Designing a minibinder against TsaE

The binder covers a helical, highly charged face of TsaE, a tRNA threonylcarbamoyladenosine biosynthesis protein from a Bacillota bacterium, along with neighbouring loops.

Target sequence: MEAQRMKALIVSTSSPEETMDLGRRLARWLSPGDTVNLVGDLGAGKTVFVKGMAAGLGIDPARVTSPTFALIHEYTGDVPLFHFDTYRLKHPEEWENLGYEEYLRGSGISVVEWGDLVEPYLPSEYLQVKIERDGTQENKRTVEFRPIGRRFQDVIQELGKELQHADTGYRYRYDDR

Starting 63-residue binder: MSRIEIMKKIFEKYKNKDADEYYKALKENGLDVSKRFVRSMWEFYKETKKLEIFFSMFKEFLQ

Structure prediction before any mutation:
């Protein structure tokens, strides 16, 4: 059987503005109950990406800050946005004590920074977004959208069509593997 | 006057024009944002009419 991770959408960005814009564009294709696992090193652009997602959901991006100390920040726009940061979790079971189930099965969109640390507790279907520096260029990033499950395969197909049809100038490709 | 306030003032003059005209006006007034970003945000505003979010997205990057 062919693997569920057949294709990822990979987009190059040349500035923080573009990384933020990708977050905005992604959010328009998400629905309540969807989970995004957001990974990347410090300074890669994760918070900028979440600010974009917030804007796409009708939330003022200026209100968005990393919930590193609080574990979760909740925002309400067109739908709720649940913003988690698991960076400081020492053990995965601490995630359970947060009551994460209410959020991930619930009425809003969840974005989990560093979600690999709690991967066994993520839903069976989610979108992994990985942001990495692209070579030596200070402002360049590679943003990889890897669907886990069919729901998110559909999401990245729509995002890819949007990037193509809008003639946005983003360089993008699909990972055939 | 702050850079975001200048941007808002220019917007009132250009709100019924197009994104490229707005971008040119911003650049002529020393507001250094990318053309692609202006086009994307213009599209966002025309689709959603969420003006304060439109300005807030630019505020993240204005110098």
């Amino acid at each position: 059987m062919e693997a569920q991770r057949m294709k990822a959408l990979i987009v190059s960005t040349s500035s923080p503005e573009e990384t933020m814009d990708l977050g905005r564009r992604l959010a328009r294709w998400l629905s309540p109950g969807d989970t995004v696992n957001l990974v990347g090193d410090l300074g890669a652009g994760k918070t900028v990406f979440v600010k974009g997602m917030a804007a796409g959901l009708g939330i003022d991006p200026a209100r968005v800050t990393s919930p590193t100390f609080a574990l979760i920040h909740e925002y309400t726009g067109d739908v709720p946005l649940f913003h988690f940061d698991t960076y400081r979790l020492k053990h995965p079971e601490e995630w359970e004590n947060l009551g994460y189930e209410e959020y991930l099965r619930g009425s809003g969109i969840s974005v989990v920074e560093w979600g690999d640390l709690v991967e066994p507790y993520l839903p069976s279907e989610y979108l992994q977004v990985k942001i990495e520096r692209d070579g030596t260029q200070e402002n360049k990033r590679t943003v990889e959208f890897r669907p886990i499950g069919r729901r998110f395969q559909d999401v990245i197909q729509e995002l890819g069509k949007e990037l193509q049809h809008a003639d946005t100038g983003y360089r993008y490709r699909y990972d055939d593997r | 006057m702050s850079r975001i306030e200048i941007m808002k003032k220019i917007f009132e003059k250009y709100k019924n024009k197009d994104a490229d005209e707005y971008y040119k006006a911003l650049k002529e007034n020393g507001l250094d944002v990318s053309k692609r970003f202006v086009r994307s945000m213009w599209e966002f505003y025309k689709e959603t009419k969420k003006l304060e979010i439109f300005f807030s997205m630019f505020k993240e990057f204005l110098q």

The binder's third and fourth helices lie across the target's Pro16 to Arg28, reaching toward its Lys51 to Ala62 on one side and its Ala166 to Tyr170 loop on the other. All structures and binding effects here come from computation, not from laboratory measurement. Each trial mutates the best design so far and is judged against it.

1. Is binding preserved in the p.Ser40Phe/p.Glu47Met variant? No, it is predicted to fall sharply, and no reliable complex emerges. In the binder's third helix, Ser40 hydrogen-bonds to the target's Asp21 and Arg25, while Glu47 forms a salt bridge with the target's Arg28. Neither hydrophobic replacement can supply those bonds.

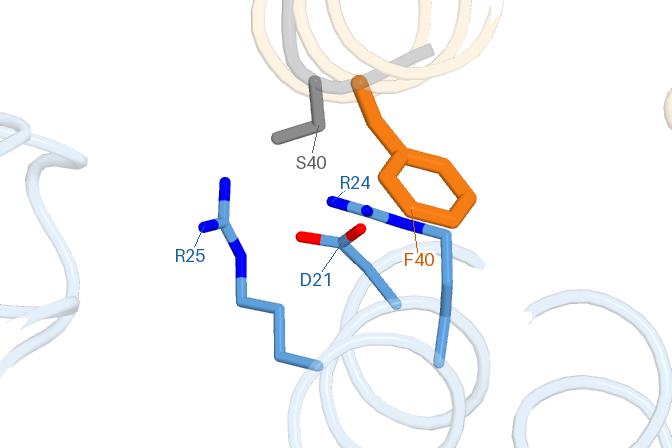
p.Ser40Phe laid onto the earlier pose by target Asp21, Arg24 and Arg25, with the old side chain gray, the new orange and target residues blue. These views use one predicted model apiece and draw its polar contacts as dashes; the description keeps to bonds found in a majority of the models.

2. What's the likely effect of p.Lys50Pro/p.Phe61Met? Likely a large loss in binding, with the binder's placement uncertain. Proline removes the loop lysine's salt bridge to target Asp78 and constrains the backbone. Methionine replaces a fourth-helix ring resting on target Pro16, Glu17 and Met20. Either could be responsible.

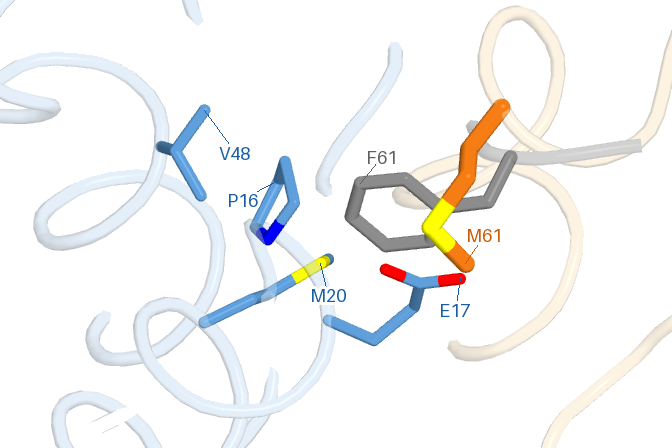
p.Phe61Met laid onto the earlier pose by target Pro16, Glu17 and Met20.

3. Does p.Ser40Asp/p.Glu60Leu show enhanced affinity? No, predicted affinity is diminished. Binder Asp40 pairs with target Arg25 but sits close to the equally negative target Asp21. In the fourth helix, Leu60 still touches target Met20 but gives up glutamate's salt bridge to target Lys51. Repulsion and the missing bridge may both contribute.

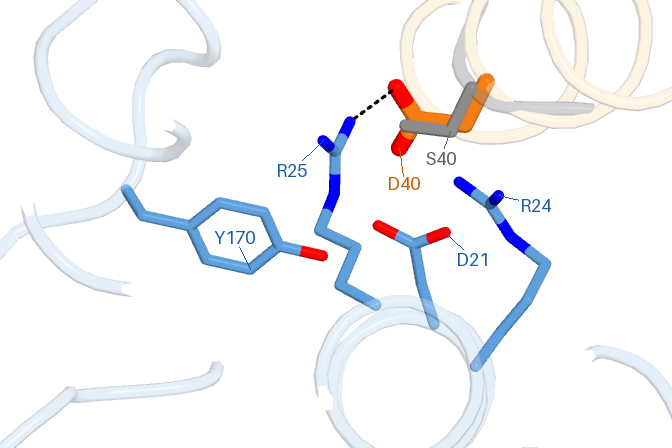
p.Ser40Asp beside target Asp21, Arg24 and Arg25.

4. Were the binder to carry p.Ser40Asn/p.Ser56Lys, how would it fare? Likely far worse, with no dependable binding arrangement. Asparagine is polar but may crowd serine's place between target Asp21 and Arg25. Lysine puts a long, charged chain where the fourth helix's Ser56 hydrogen-bonds to target Asp60 and touches target Pro61.

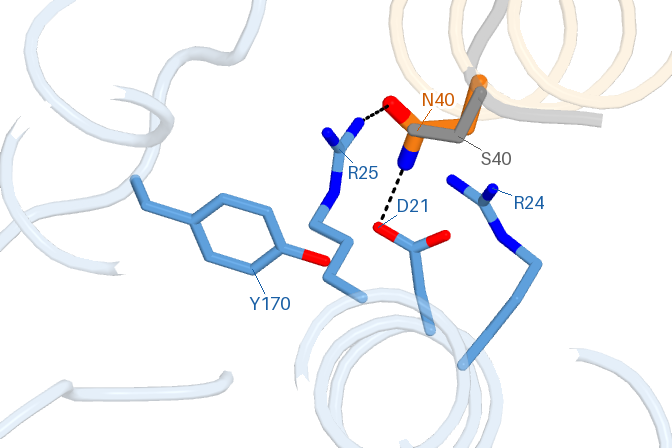
p.Ser40Asn beside target Asp21, Arg24 and Arg25.

5. Does p.Phe37Tyr/p.Ser40Thr bring about stronger binding? No, predicted binding weakens greatly, and the model cannot settle on a complex. Tyrosine adds just a hydroxyl to the third-helix ring lying on target Glu17, and threonine just a methyl to binder Ser40. At least one site seems to tolerate little change.

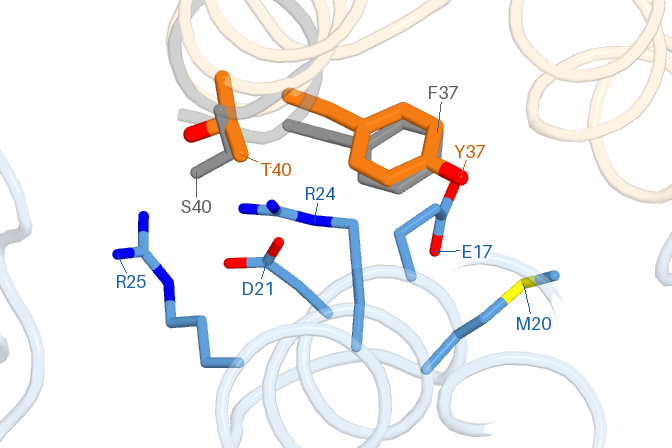
p.Phe37Tyr/p.Ser40Thr near target Glu17, Asp21 and Arg25.

6. What does p.Phe37Thr/p.Met57Ile mean for binding? A steep predicted drop, without a trustworthy pose. Threonine removes the binder's ring from target Glu17. The fourth helix's Met57 lies against target Met20, Arg24 and Ala55, a fit that shorter, branched isoleucine may not reproduce.

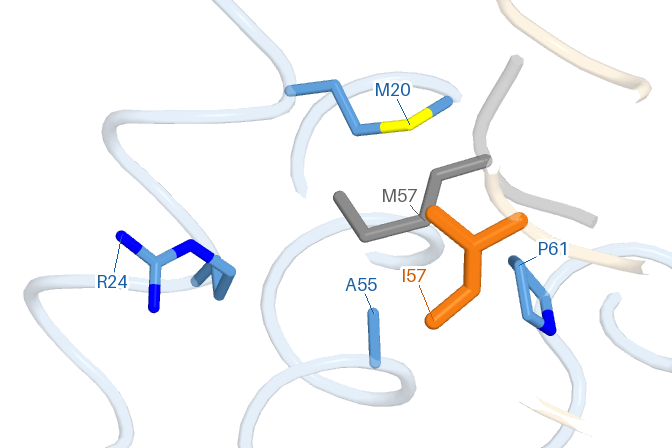
p.Met57Ile near target Met20, Arg24 and Ala55.

7. Is binding preserved with p.Ile53Pro/p.Phe61Met? No, it is predicted to be much reduced. Binder Met61 keeps phenylalanine's partners, but Pro53 only grazes target Ala55, whereas isoleucine nestles against target Ala55, Gly58 and Ile59. Proline may also distort the fourth helix, making it the likelier cause, though this is not isolated.

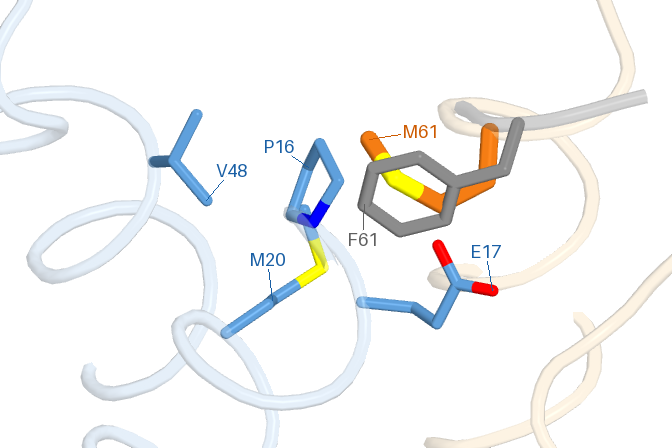
p.Phe61Met beside target Pro16, Glu17 and Met20.

8. What's the likely effect of p.Leu51Ala/p.Phe61Leu? Likely a loss in binding. Binder position 51, in the fourth helix, makes no lasting target contact either way, and binder Leu61 still meets target Pro16, Glu17 and Met20. The contacts do not explain the decline.

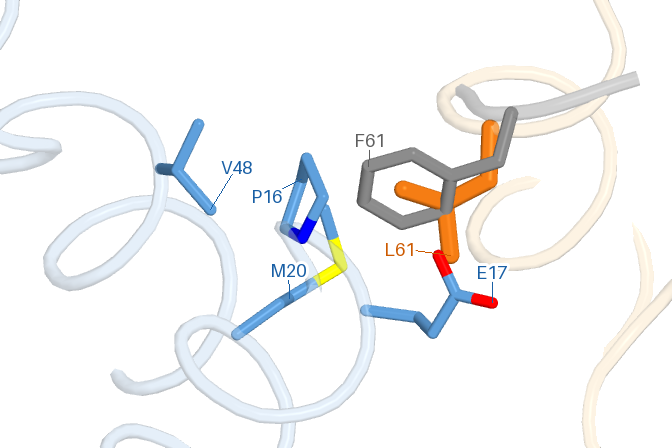
p.Phe61Leu beside target Pro16, Glu17 and Met20.

9. Does p.Met57Val/p.Phe61Thr show enhanced affinity? No, predicted affinity is greatly diminished, and the binder has no clear position. Both original side chains rest on target Met20, so shortening them together probably strips away much of the hydrophobic packing there.

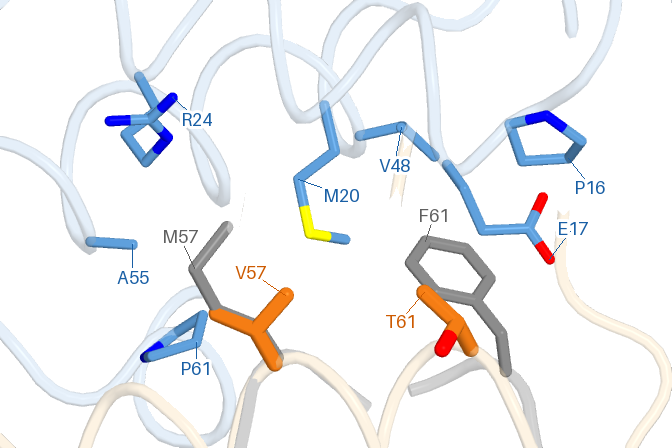
p.Met57Val/p.Phe61Thr near target Pro16, Met20 and Ala55.

10. Were the binder to carry p.Glu43Trp, how would it fare? Likely far worse, with no convincing complex. The third helix's Glu43 forms a salt bridge with target Arg25, which bulky, neutral tryptophan cannot do. This lone mutation shows that the position matters, probably through charge pairing and fit.

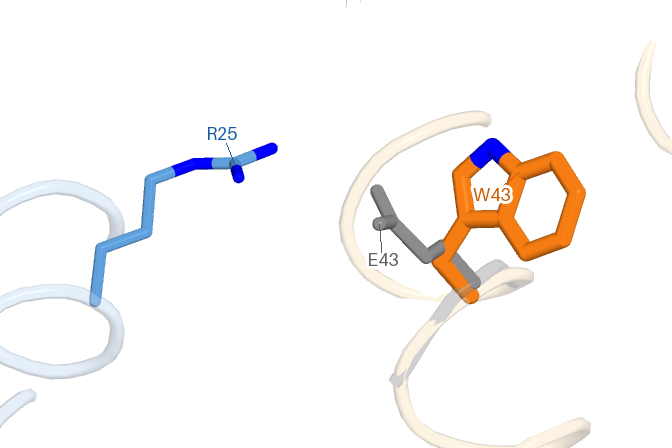
p.Glu43Trp laid onto the earlier pose by target Arg25.

11. Does p.Glu43Asp/p.Glu60Lys bring about stronger binding? No, predicted binding weakens sharply and the pose becomes unreliable. Binder Asp43 keeps its charge but has less reach toward target Arg25. Binder Lys60 puts a positive charge where glutamate pairs with target Lys51, inviting repulsion.

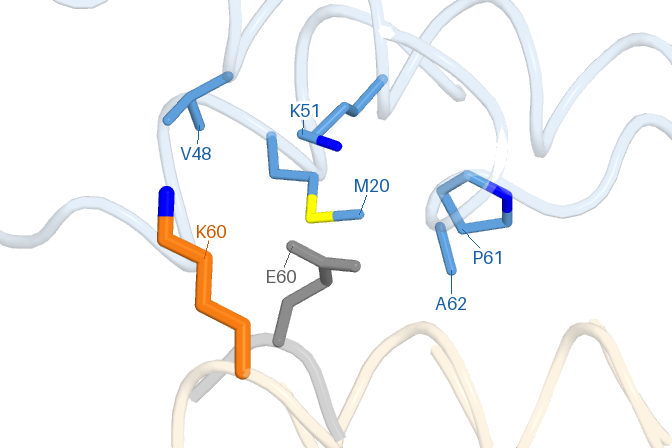
p.Glu60Lys near target Met20, Lys51 and Pro61.

12. What does p.Arg36Asn/p.Ser56Ala mean for binding? A predicted improvement, and both mutations are carried forward. In the third helix, Asn36 stays against target Glu18, Gly169 and Tyr170 but loses arginine's salt bridge to that glutamate. Binder Ala56 loses the hydrogen bond to target Asp60. Meanwhile, binder Ser34 gains a hydrogen bond to target Glu18, and binder Arg39 reaches target Thr168. These new contacts may compensate, and alanine favors helices, but neither mutation can be credited alone.

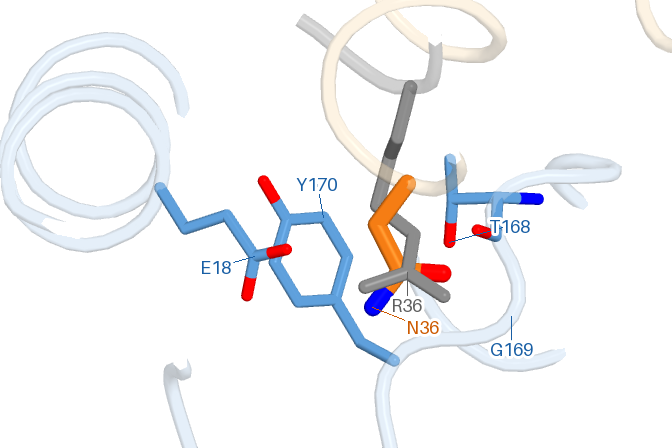
p.Arg36Asn beside target Glu18, Gly169 and Tyr170.

13. Is binding preserved with p.Phe37Gln/p.Met57Trp? No, a large reduction is predicted, with no credible docked structure. Glutamine replaces the ring on target Glu17 with a flexible polar chain, while tryptophan may be too bulky for methionine's place against target Ala55.

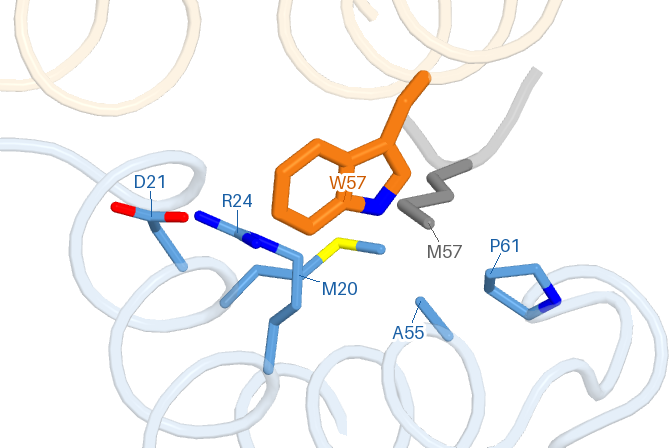
p.Met57Trp laid onto the earlier pose by target Met20, Arg24 and Ala55.

14. What's the likely effect of p.Phe54Tyr? Likely a gain in binding, so the tyrosine is kept. The fourth helix's Phe54 scarcely reaches target Arg24, whereas Tyr54 both packs against and hydrogen-bonds to target Asp21 and Arg24. Its hydroxyl appears to suit this charged pair, outweighing the contacts that binder Phe58 loses nearby.

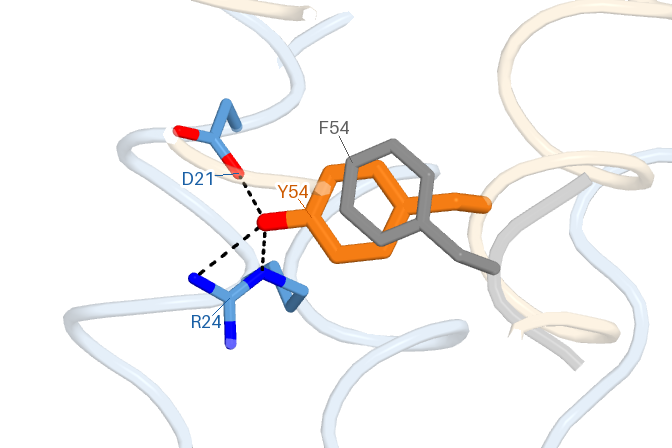
p.Phe54Tyr beside target Asp21 and Arg24.

15. Does p.Ile53Val show enhanced affinity? No, predicted affinity is far lower. Valine is only one carbon smaller, yet it loses steady contact with target Ala55, and the binder's Val33 and Ser34 let go of target Glu17. Isoleucine's reach seems to help seat the whole binder.

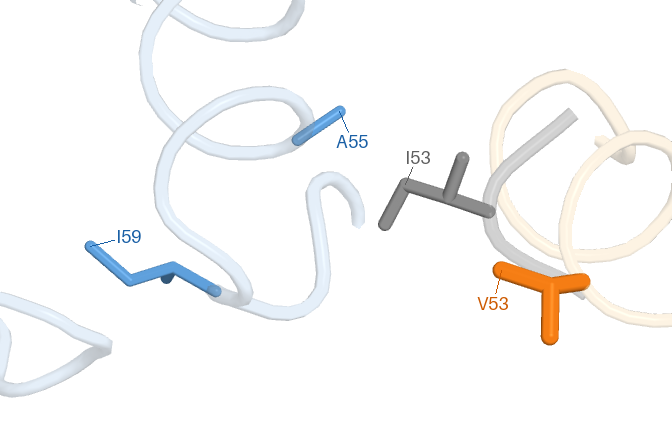
p.Ile53Val near target Ala55 and Ile59.

16. Were the binder to carry p.Glu47Asp/p.Tyr54Asp, how would it fare? Likely much worse, with its placement unresolved. Binder Asp47 may fall short of target Arg28. Binder Asp54 discards tyrosine's ring and hydroxyl, and could bring a negative charge near target Asp21.

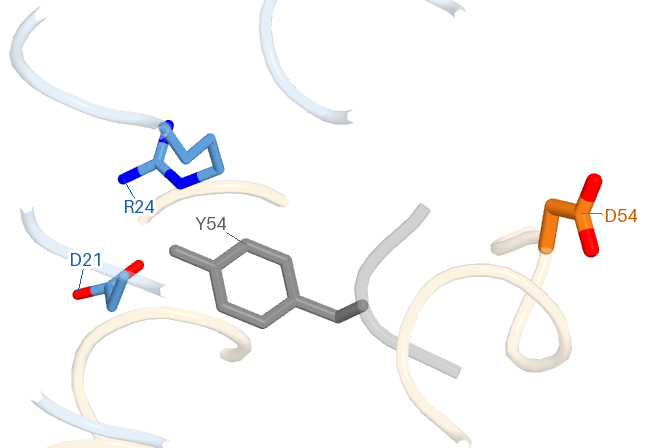
p.Tyr54Asp laid onto the earlier pose by target Asp21 and Arg24.

17. Does p.Asn36Lys/p.Ser40Asp bring about stronger binding? No, predicted binding weakens greatly, and no well-defined complex forms. Lysine replaces an asparagine that by now hydrogen-bonds to target Glu18 and the backbone of target Gly169. Aspartate again risks repelling target Asp21, as in trial 3.

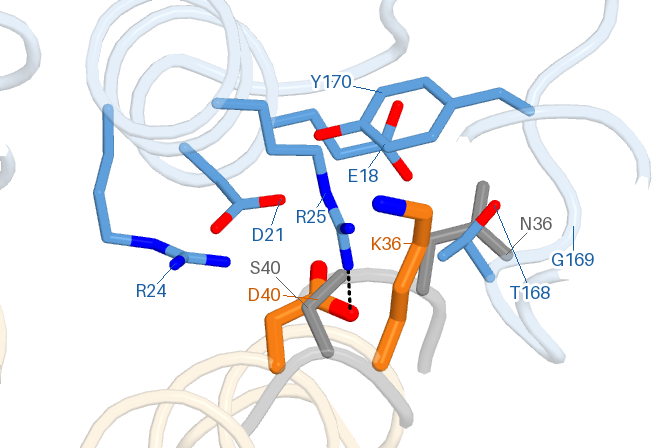
p.Asn36Lys/p.Ser40Asp near target Glu18, Asp21, Arg25 and Gly169.

18. What does p.Phe37Arg mean for binding? A severe predicted loss, leaving the pose in doubt. Binder Phe37 lies on target Glu17 and Asp21, so a positive charge might look attractive. This single mutation suggests that the ring's shape and packing matter more than charge complementarity.

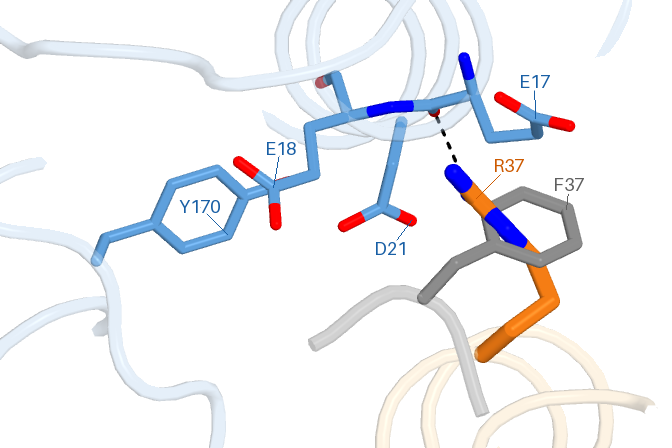
p.Phe37Arg near target Glu17, Glu18 and Asp21.

19. Is binding preserved with p.Met7Phe/p.Asn36Lys? Preserved and improved, by prediction, and both mutations are kept. Position 7, in the binder's first helix, has no steady target contact before or after. Binder Lys36 lies against target Glu18, Gly169 and Tyr170 without asparagine's hydrogen bonds. Elsewhere, binder Arg39 gains a salt bridge to target Asp167, and binder Ser40 a hydrogen bond to target Arg24. The credit cannot be divided, but lysine's acceptability here points toward binder Asp40 as the problem in trial 17.

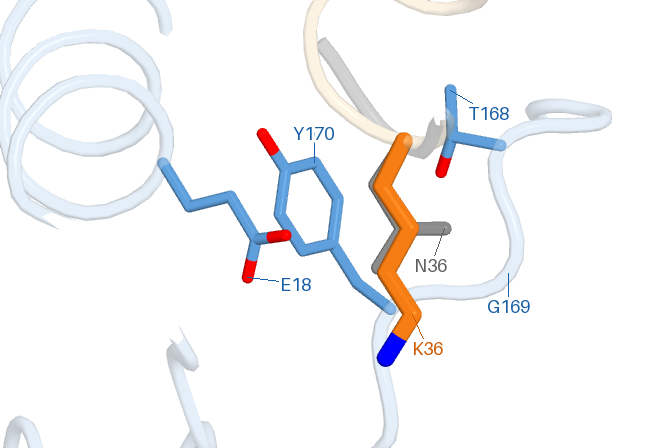
p.Asn36Lys beside target Glu18, Gly169 and Tyr170.

The best design overall is that of trial 19, which differs from the start by p.Met7Phe/p.Arg36Lys/p.Phe54Tyr/p.Ser56Ala. It is predicted to bind far better, with a confidently modelled interface.

Final binder: MSRIEIFKKIFEKYKNKDADEYYKALKENGLDVSKKFVRSMWEFYKETKKLEIYFAMFKEFLQ

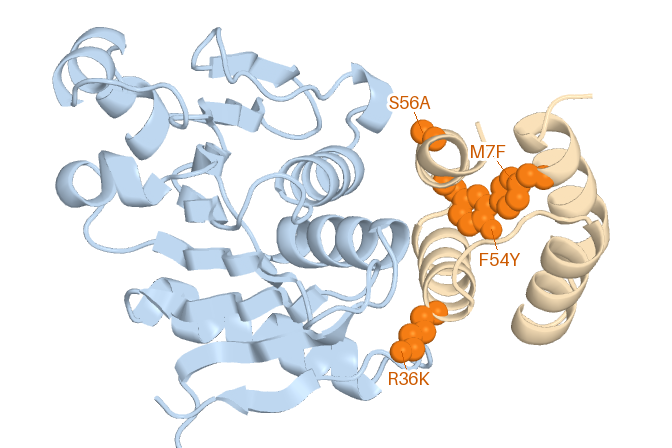
The final complex, with the target pale blue, the binder pale orange and side chains that differ from the start as orange spheres.

What does this target want from a binder? At its charged centre, Asp21, Arg24 and Arg25, the predictions favor neutral hydrogen-bonding groups: tyrosine at binder position 54 and a small serine at 40. They also favor packing from binder Phe37 on target Glu17, binder Ile53 on target Ala55, and binder Met57 and Phe61 around target Met20. The best design keeps salt bridges from binder Arg39, Glu43, Lys50 and Glu60 to target Asp167, Arg25, Asp78 and Lys51, respectively. Binder position 36 is more forgiving, accepting asparagine or lysine, and 56 accepts alanine.

The predictions argue most directly against arginine at binder position 37, tryptophan at 43 and valine at 53. Evidence from paired mutations, which is less certain, also discourages replacing binder Ser40, resizing binder Met57 or Phe61, introducing proline at 50 or 53, and placing like charges next to target Asp21 or Lys51.